# Substitutions in a minibinder against an IS630 family transposase

The target was an IS630 family transposase from Myxococcaceae, or possibly one domain of it.

Target sequence: MRLYAQKKSLLASERRLAKNRRARRRYLATAAQLKPARLHFIDETAATLTMTRRYGRARRGQRARGYVPLGRRQQVTMIGDLTLQGVGPVLTFEGATNSERFETYVREGLLPILKPHDVVVMDNLSPHHRPAVEQLIRSRKASLLFLPPYSPELNPIESCWLKVKTRMRAIGARTHVALREAMREALATVRPQDAATWFAYCGYPPQPP

Starting binder sequence: MSDEEIMELFLDALPGVKNSEDAGRKLFKEFMKRYKDKSPEEKEKILKRLLGYLDESVEKVLLKLFKK

In silico complex, binder last:
């Protein structure tokens, strides 16, 4: 119900700070001069799973009932890439992202598909803010560009995550295996037209060939 | 030279840009500020890498300025 008033309201307040307005101005002025087709928006999202407590926990013999879940953290994370062509490489794992897992994603998922003059765009948060990540990207003659702080509206992968997670909720996976399959199915629904729409909405309109 | 340096050049030079002509002039000025002491071969190598990131409108302006 409270709908996640959410970081978005706080993000608007933080954006008014002078230092954050400068960062935003620098980013927007730069991004406007780049080729949208070369942009890779990288981010992670998590889906949580509520484990249903098994009847065996105090089996009562009744047939009707729903069950008390075991309060267990059941998070599957994906790190992904959104370009104008759609979803690029995705890495999934149980638990939260850390610097090692993010670096693995960059080395094993992203690097093999990066081309010279690609621009990798991501937030400047802890697992992303590592010299090794930048060095890996540079090794493909590509560049790293950090999003300004508190600017989720500039990141088109946010809309991609919304579409994917909406589909996953409709599927309703109840195990880690089913959740990963639901993620894969949901990712497959993303079309190049979706990517183009999200890019344009965030300020990266596709350019004519 | 690294592509990080190129992106920092863009971030430093482009705030306040009004259009592609203005962007090209600002990039030219910042390029010359940073790389005036490089050999012609090094400048050309840096320029080619820089141009690869830019949309066509800005690229054309910048190339025209370097012909001088």
């Amino acid at each position: 119900m409270r709908l996640y008033a959410q970081k978005k309201s706080l993000l608007a307040s933080e954006r008014r700070l002078a230092k954050n307005r400068r960062a935003r101005r620098r980013y927007l002025a730069t991004a406007a001069q780049l080729k949208p087709a070369r942009l890779h928006f990288i981010d992670e999202t998590a889906a949580t799973l509520t484990m249903t407590r098994r009847y065996g926990r105090a089996r009562r013999g009744q047939r009707a009932r729903g069950y008390v879940p075991l309060g267990r953290r059941q998070q599957v994370t994906m790190i992904g890439d959104l370009t104008l062509q759609g979803v690029g490489p995705v890495l999934t794992f149980e638990g939260a992202t850390n610097s090692e897992r993010f670096e693995t994603y960059v080395r094993e998922g992203l690097l093999p598909i990066l081309k010279p003059h690609d621009v990798v765009v991501m937030d400047n948060l802890s697992p992303h803010h590592r010299p090794a990540v930048e060095q890996l990207i540079r090794s493909r003659k590509a560049s790293l560009l950090f999003l300004p702080p508190y600017s989720p509206e500039l990141n088109p992968i946010e809309s991609c995550w919304l579409k994917v997670k909406t589909r996953m909720r409709a599927i309703g996976a109840r195990t880690h295996v089913a959740l990963r399959e639901a993620m894969r199915e949901a990712l497959a629904t993303v079309r190049p037209q979706d990517a183009a729409t999200w890019f344009a909405y965030c300020g990266y309109p596709p350019q004519p060939p | 030279m690294s592509d990080e340096e190129i992106m920092e050049l863009f971030l430093d030079a482009l705030p306040g840009v009004k259009n592609s002509e203005d962007a090209g002039r600002k990039l030219f000025k910042e390029f010359m500020k940073r790389y005036k002491d490089k050999s012609p071969e090094e400048k050309e190598k840096i320029l080619k890498r820089l141009l690869g990131y830019l949309d066509e409108s800005v690229e054309k302006v910048l190339l025209k300025l370097f012909k001088k």

All structures and binding outcomes described here were predicted by computation, and none was measured.

Candidate 1. With D55P, the binder was predicted to bind the target far less avidly than the starting design. D55 lay in a binder loop, where its backbone formed a hydrogen bond with the backbone of target Q33. The proline variant could not be placed reliably on the target. Proline has no amide hydrogen and restricts backbone geometry, so it may have disrupted that bond or the loop's shape.

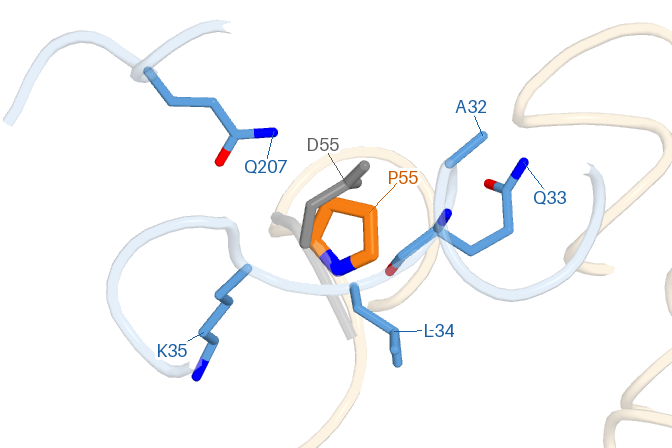
D55P overlaid on the earlier pose near target Q33, K35 and Q207, with the old side chain in gray, the new one in orange and target residues in blue. Each close-up shows one of several predicted models, with close polar atoms joined by dashes; the text follows the consensus of the predictions, so the two can differ.

Candidate 2. Judged against the starting design, D55L conferred greatly diminished predicted binding. Leucine could in principle have kept the backbone bond to target Q33, yet no dependable complex emerged. Proline's unusual backbone was therefore unlikely to be the whole explanation at this position. The small, polar aspartate side chain probably mattered too, perhaps by steadying the loop.

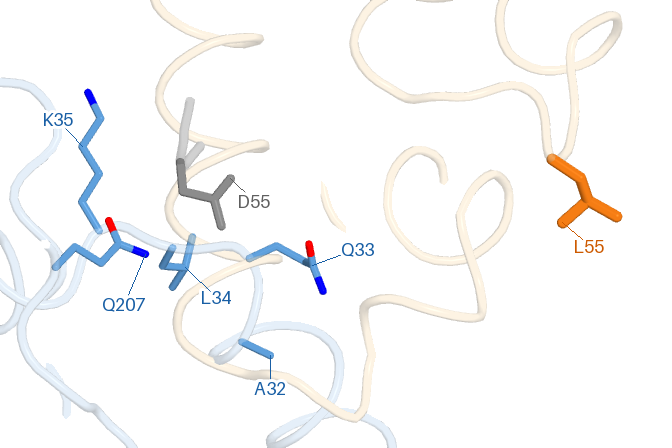
D55L overlaid on the earlier pose, beside target Q33, K35 and Q207.

Candidate 3. What L14Q did to modelled binding, relative to the starting design, was reduce it sharply. L14, in the binder's first helix, had rested against A29 and Q33 on a target helix. With glutamine there, the binding mode became uncertain. A polar amide is costly to shield from water unless it finds hydrogen-bond partners, so it plausibly suited this spot less well than leucine did.

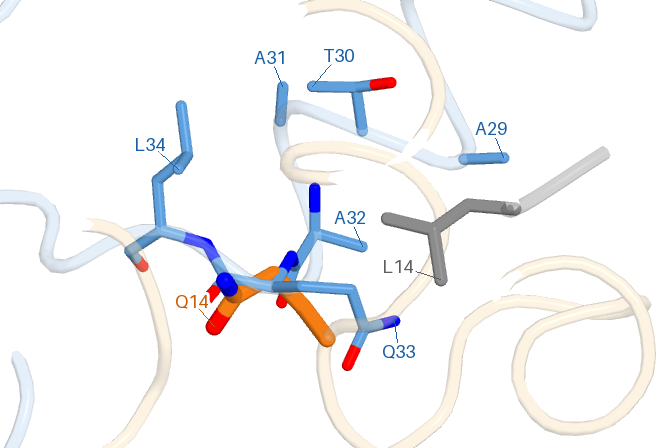
L14Q superimposed on the earlier pose, with target A29, T30 and Q33.

Candidate 4. For the Y53E variant, predicted binding deteriorated severely, and the starting design remained the best design so far. Y53, in the binder's third helix, had lain against target H117, V119 and S143. It also formed hydrogen bonds with target S143 and the backbone of K141, while its own backbone paired with that of target K35. The variant had no well-defined placement, probably because a charged, flexible glutamate could not replace a broad aromatic ring.

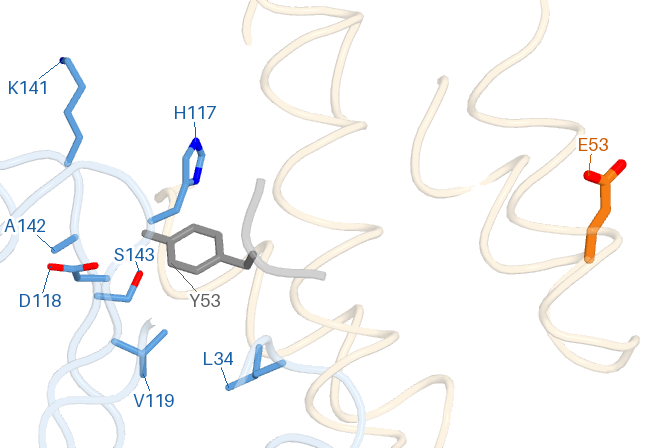
Y53E overlaid on the earlier pose, among target H117, V119, K141 and S143.

Candidate 5. When D3E was modelled, it came out ahead of the starting design. In the binder's first helix, D3 had touched target K141 and made a backbone hydrogen bond with S143. E3 gave up that bond but lay along target R138, K141, A142 and S143. Glutamate carries the same charge on a side chain one methylene longer, and that reach probably let it cover more of this positively charged patch. D3E was carried forward.

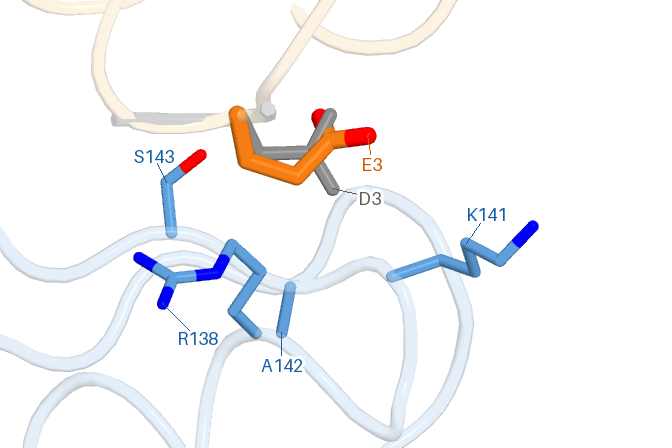
D3E beside target R138, K141, A142 and S143.

Candidate 6. With Y53T added, the interface was predicted to bind far worse than with D3E alone. The binder's tyrosine had still been nestled against target H117, V119 and S143, with a hydrogen bond to S143. The threonine variant gave no trustworthy arrangement. Threonine keeps a hydroxyl group but holds it close to the backbone, so it presumably supplied neither the reach nor the surface of tyrosine.

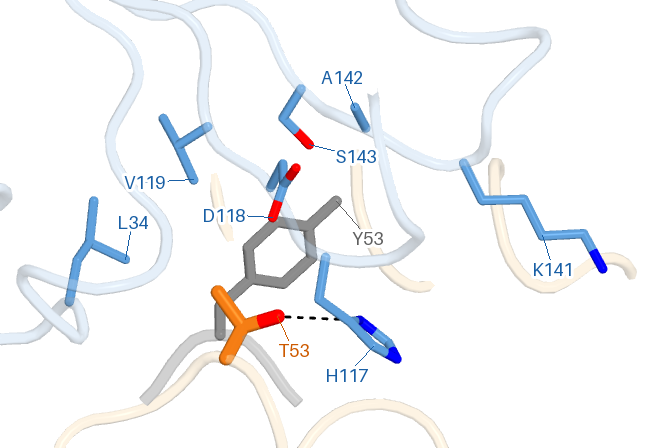
Y53T with target H117, V119, K141 and S143.

Candidate 7. With L14E, the binder was expected to bind much less avidly than the best design so far. The prediction no longer settled on a clear complex, so the new contacts could not be read. A likely difficulty was that glutamate brought a full charge to the place where leucine had met target Q33 and the methyl group of A29, neither of which could neutralize it.

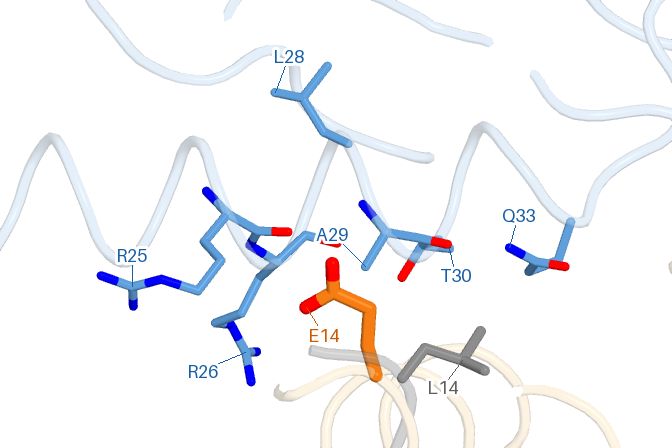
L14E superimposed on the earlier pose, near target R26, A29, T30 and Q33.

Candidate 8. Judged against the best design so far, L14S conferred much weaker computed binding. The binder's placement was again unreliable. Serine is small and unlikely to crowd target A29 or Q33, so a clash could hardly account for all the results at binder position 14. Loss of leucine's nonpolar surface was an explanation that fitted serine, glutamine and glutamate alike.

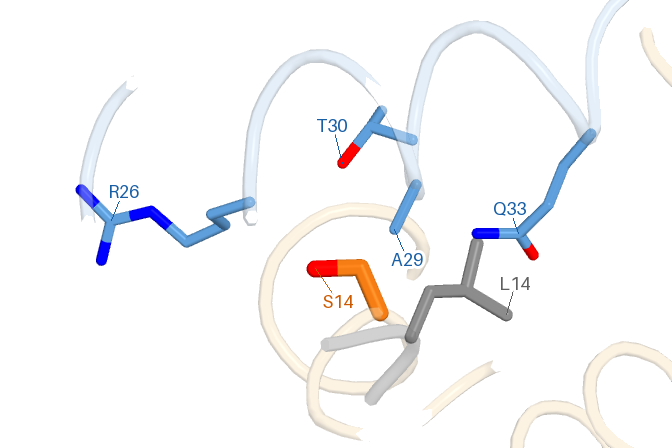
L14S beside target R26, A29, T30 and Q33.

Candidate 9. The predicted effect of G52Y, relative to the best design so far, was a large reduction in binding. G52, in the binder's third helix, had made a backbone hydrogen bond with target K35, and the variant yielded no convincing complex. Having no side chain, glycine allows a close approach and backbone angles that other residues disfavor. A bulky tyrosine may have removed either freedom.

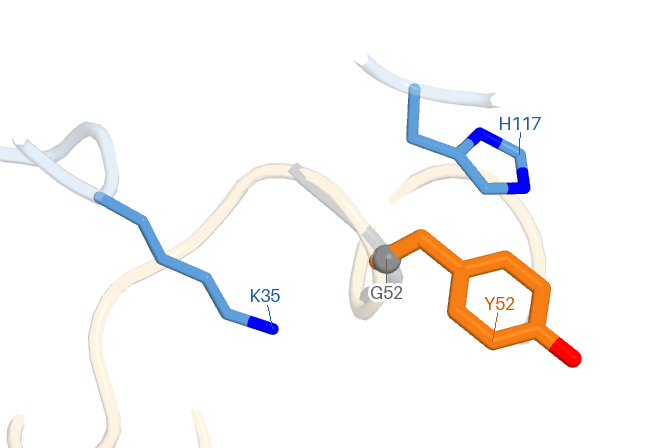
G52Y near target K35 and H117.

Candidate 10. For the L51A variant, predicted binding improved over the best design so far. L51, in the binder's third helix, had only grazed target K35, and A51 made no persistent contact with the target. Elsewhere, binder P15 gained a contact with target A29, while binder Y53 lost its backbone hydrogen bond with target K35. These changes did not clearly explain the improvement, although the smaller side chain may have let the binder settle a little differently. L51A was carried forward alongside D3E.

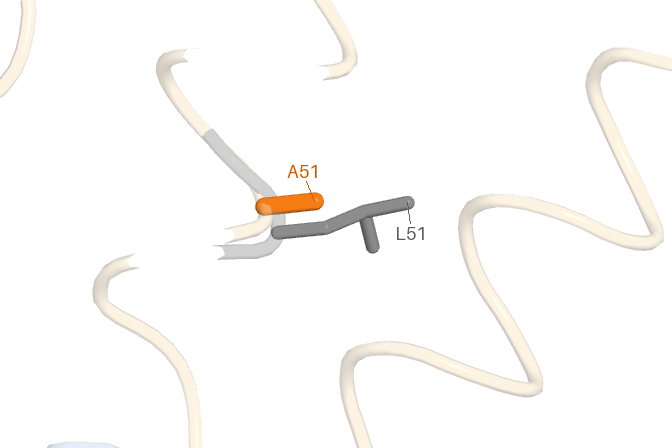
L51A in the binder, with no target residue close enough to be drawn.

Candidate 11. When M7V was modelled, it came out far behind the design carrying D3E and L51A. M7 had reached from the binder's first helix to V119 and L145, nonpolar residues on the target's strands. The valine variant could not be positioned with confidence. Valine is also nonpolar, but it is shorter, branches near the backbone and is less at home in a helix. Hydrophobicity alone was apparently not enough here.

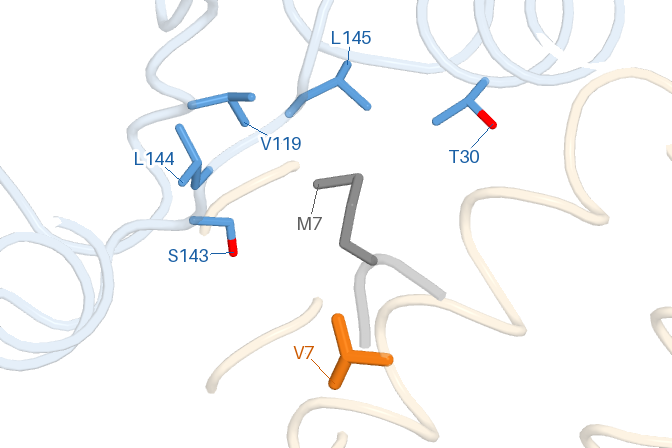
M7V overlaid on the earlier pose, with target T30, V119, S143 and L145.

Candidate 12. For the L14R variant, the modelled interface bound far worse than that of the best design so far. No reliable binding geometry was found. Arginine's long side chain offers some hydrocarbon surface, but that apparently could not stand in for the compact, uncharged leucine against target A29 and Q33. A positive charge thus fared as poorly as a negative one.

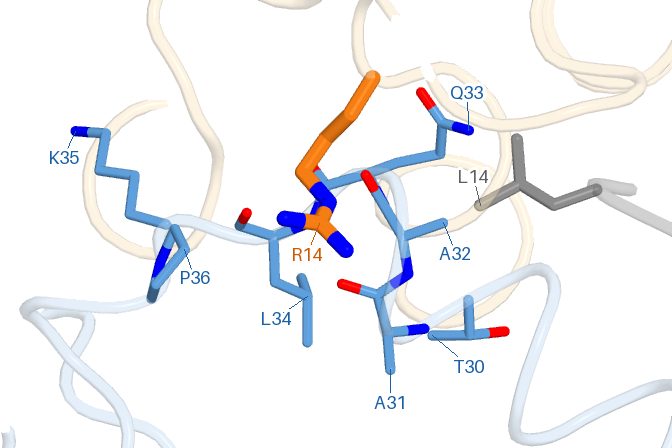
L14R superimposed on the earlier pose, near target T30, Q33, L34 and K35.

Candidate 13. With E3D, which restored the original aspartate while keeping L51A, the binder was predicted to bind less avidly than the best design so far. E3 had spanned target R138, K141, A142 and S143, whereas D3 touched only A142. Binder M7 also traded its contact with target V119 for one with S143. This reversal supported the inference that side-chain length mattered at position 3, with either leucine or alanine at position 51. E3 was retained.

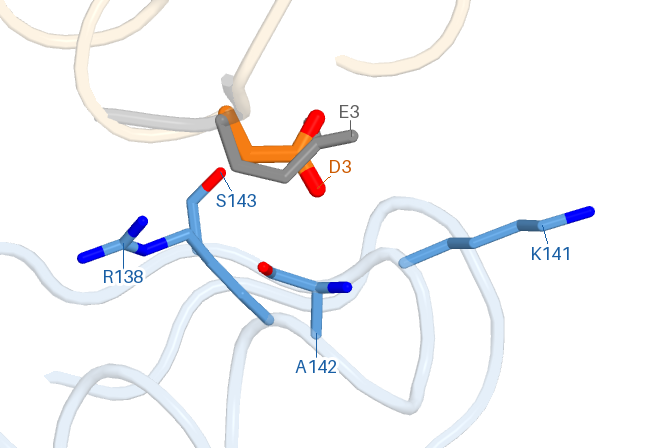
E3D beside target R138, K141, A142 and S143.

Candidate 14. Judged against the best design so far, A23E conferred severely diminished predicted binding. A23, in the binder's second helix, had sat against target Q33, which binder L14 and D55 also contacted. With glutamate there, the complex was poorly defined. A larger, charged side chain may simply not have fitted into the closely surrounded space at Q33.

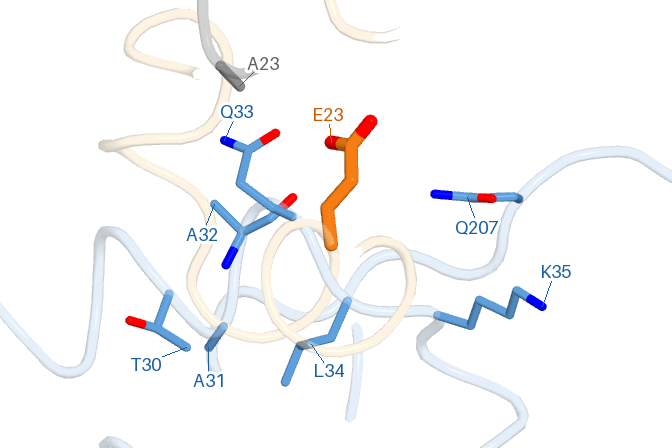
A23E overlaid on the earlier pose, near target A32, Q33, L34 and Q207.

Candidate 15. What Y53L did to computed binding, relative to the best design so far, was reduce it greatly. Binder Y53 had covered target H117, V119 and S143 and formed hydrogen bonds with S143 and the K141 backbone. Leucine offered nonpolar bulk without a ring or hydroxyl, and its variant had no dependable placement. Together with glutamate and threonine, it suggested that this site favored tyrosine's combination of reach, flat surface and hydrogen bonding.

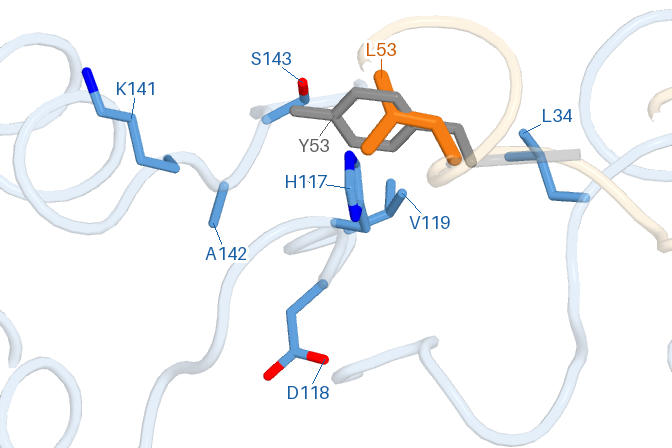
Y53L superimposed on the earlier pose, among target H117, V119, K141 and S143.

The best design overall was candidate 10, carrying D3E and L51A. It was predicted to bind far better than the starting design, and its interface was modelled with confidence.

Final binder sequence: MSEEEIMELFLDALPGVKNSEDAGRKLFKEFMKRYKDKSPEEKEKILKRLAGYLDESVEKVLLKLFKK

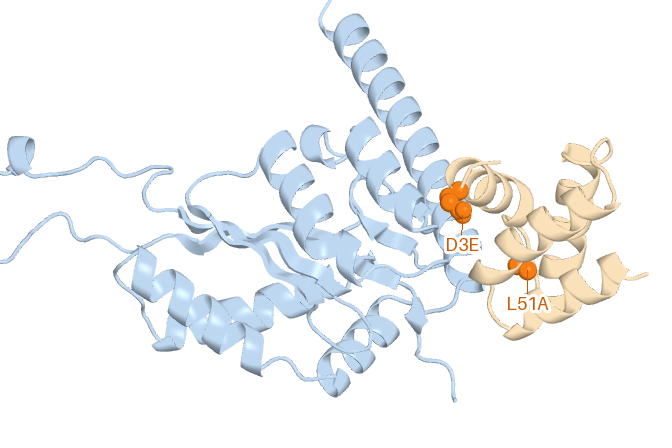
The whole final complex, with the target in pale blue, the binder in pale orange and the side chains from D3E and L51A as orange spheres.

On the target's strands and their adjoining loops, the predictions favored binder side chains with reach. These were a long, nonpolar methionine at position 7 against target V119 and L145, a tyrosine at 53 against target H117, V119 and S143, and glutamate rather than aspartate at 3 beside target R138 and K141.

Around target Q33 and K35, they favored a nonpolar leucine at binder position 14, a small alanine at 23, glycine at 52 and aspartate at 55, which in the final model also formed a hydrogen bond with target Q207. Just off the interface, alanine was preferred to leucine at 51, for unclear reasons. Binder F10 and L11 lay against target T30 and its neighbors, while salt bridges joined binder E8 and D12 to target R26 and binder E4 to target R138, although those positions were never varied.

The changes to avoid, according to the predictions, were polar or charged residues at binder position 14, a short, branched side chain at 7, large residues at 23 or 52, proline or leucine at 55, and loss of the tyrosine at 53.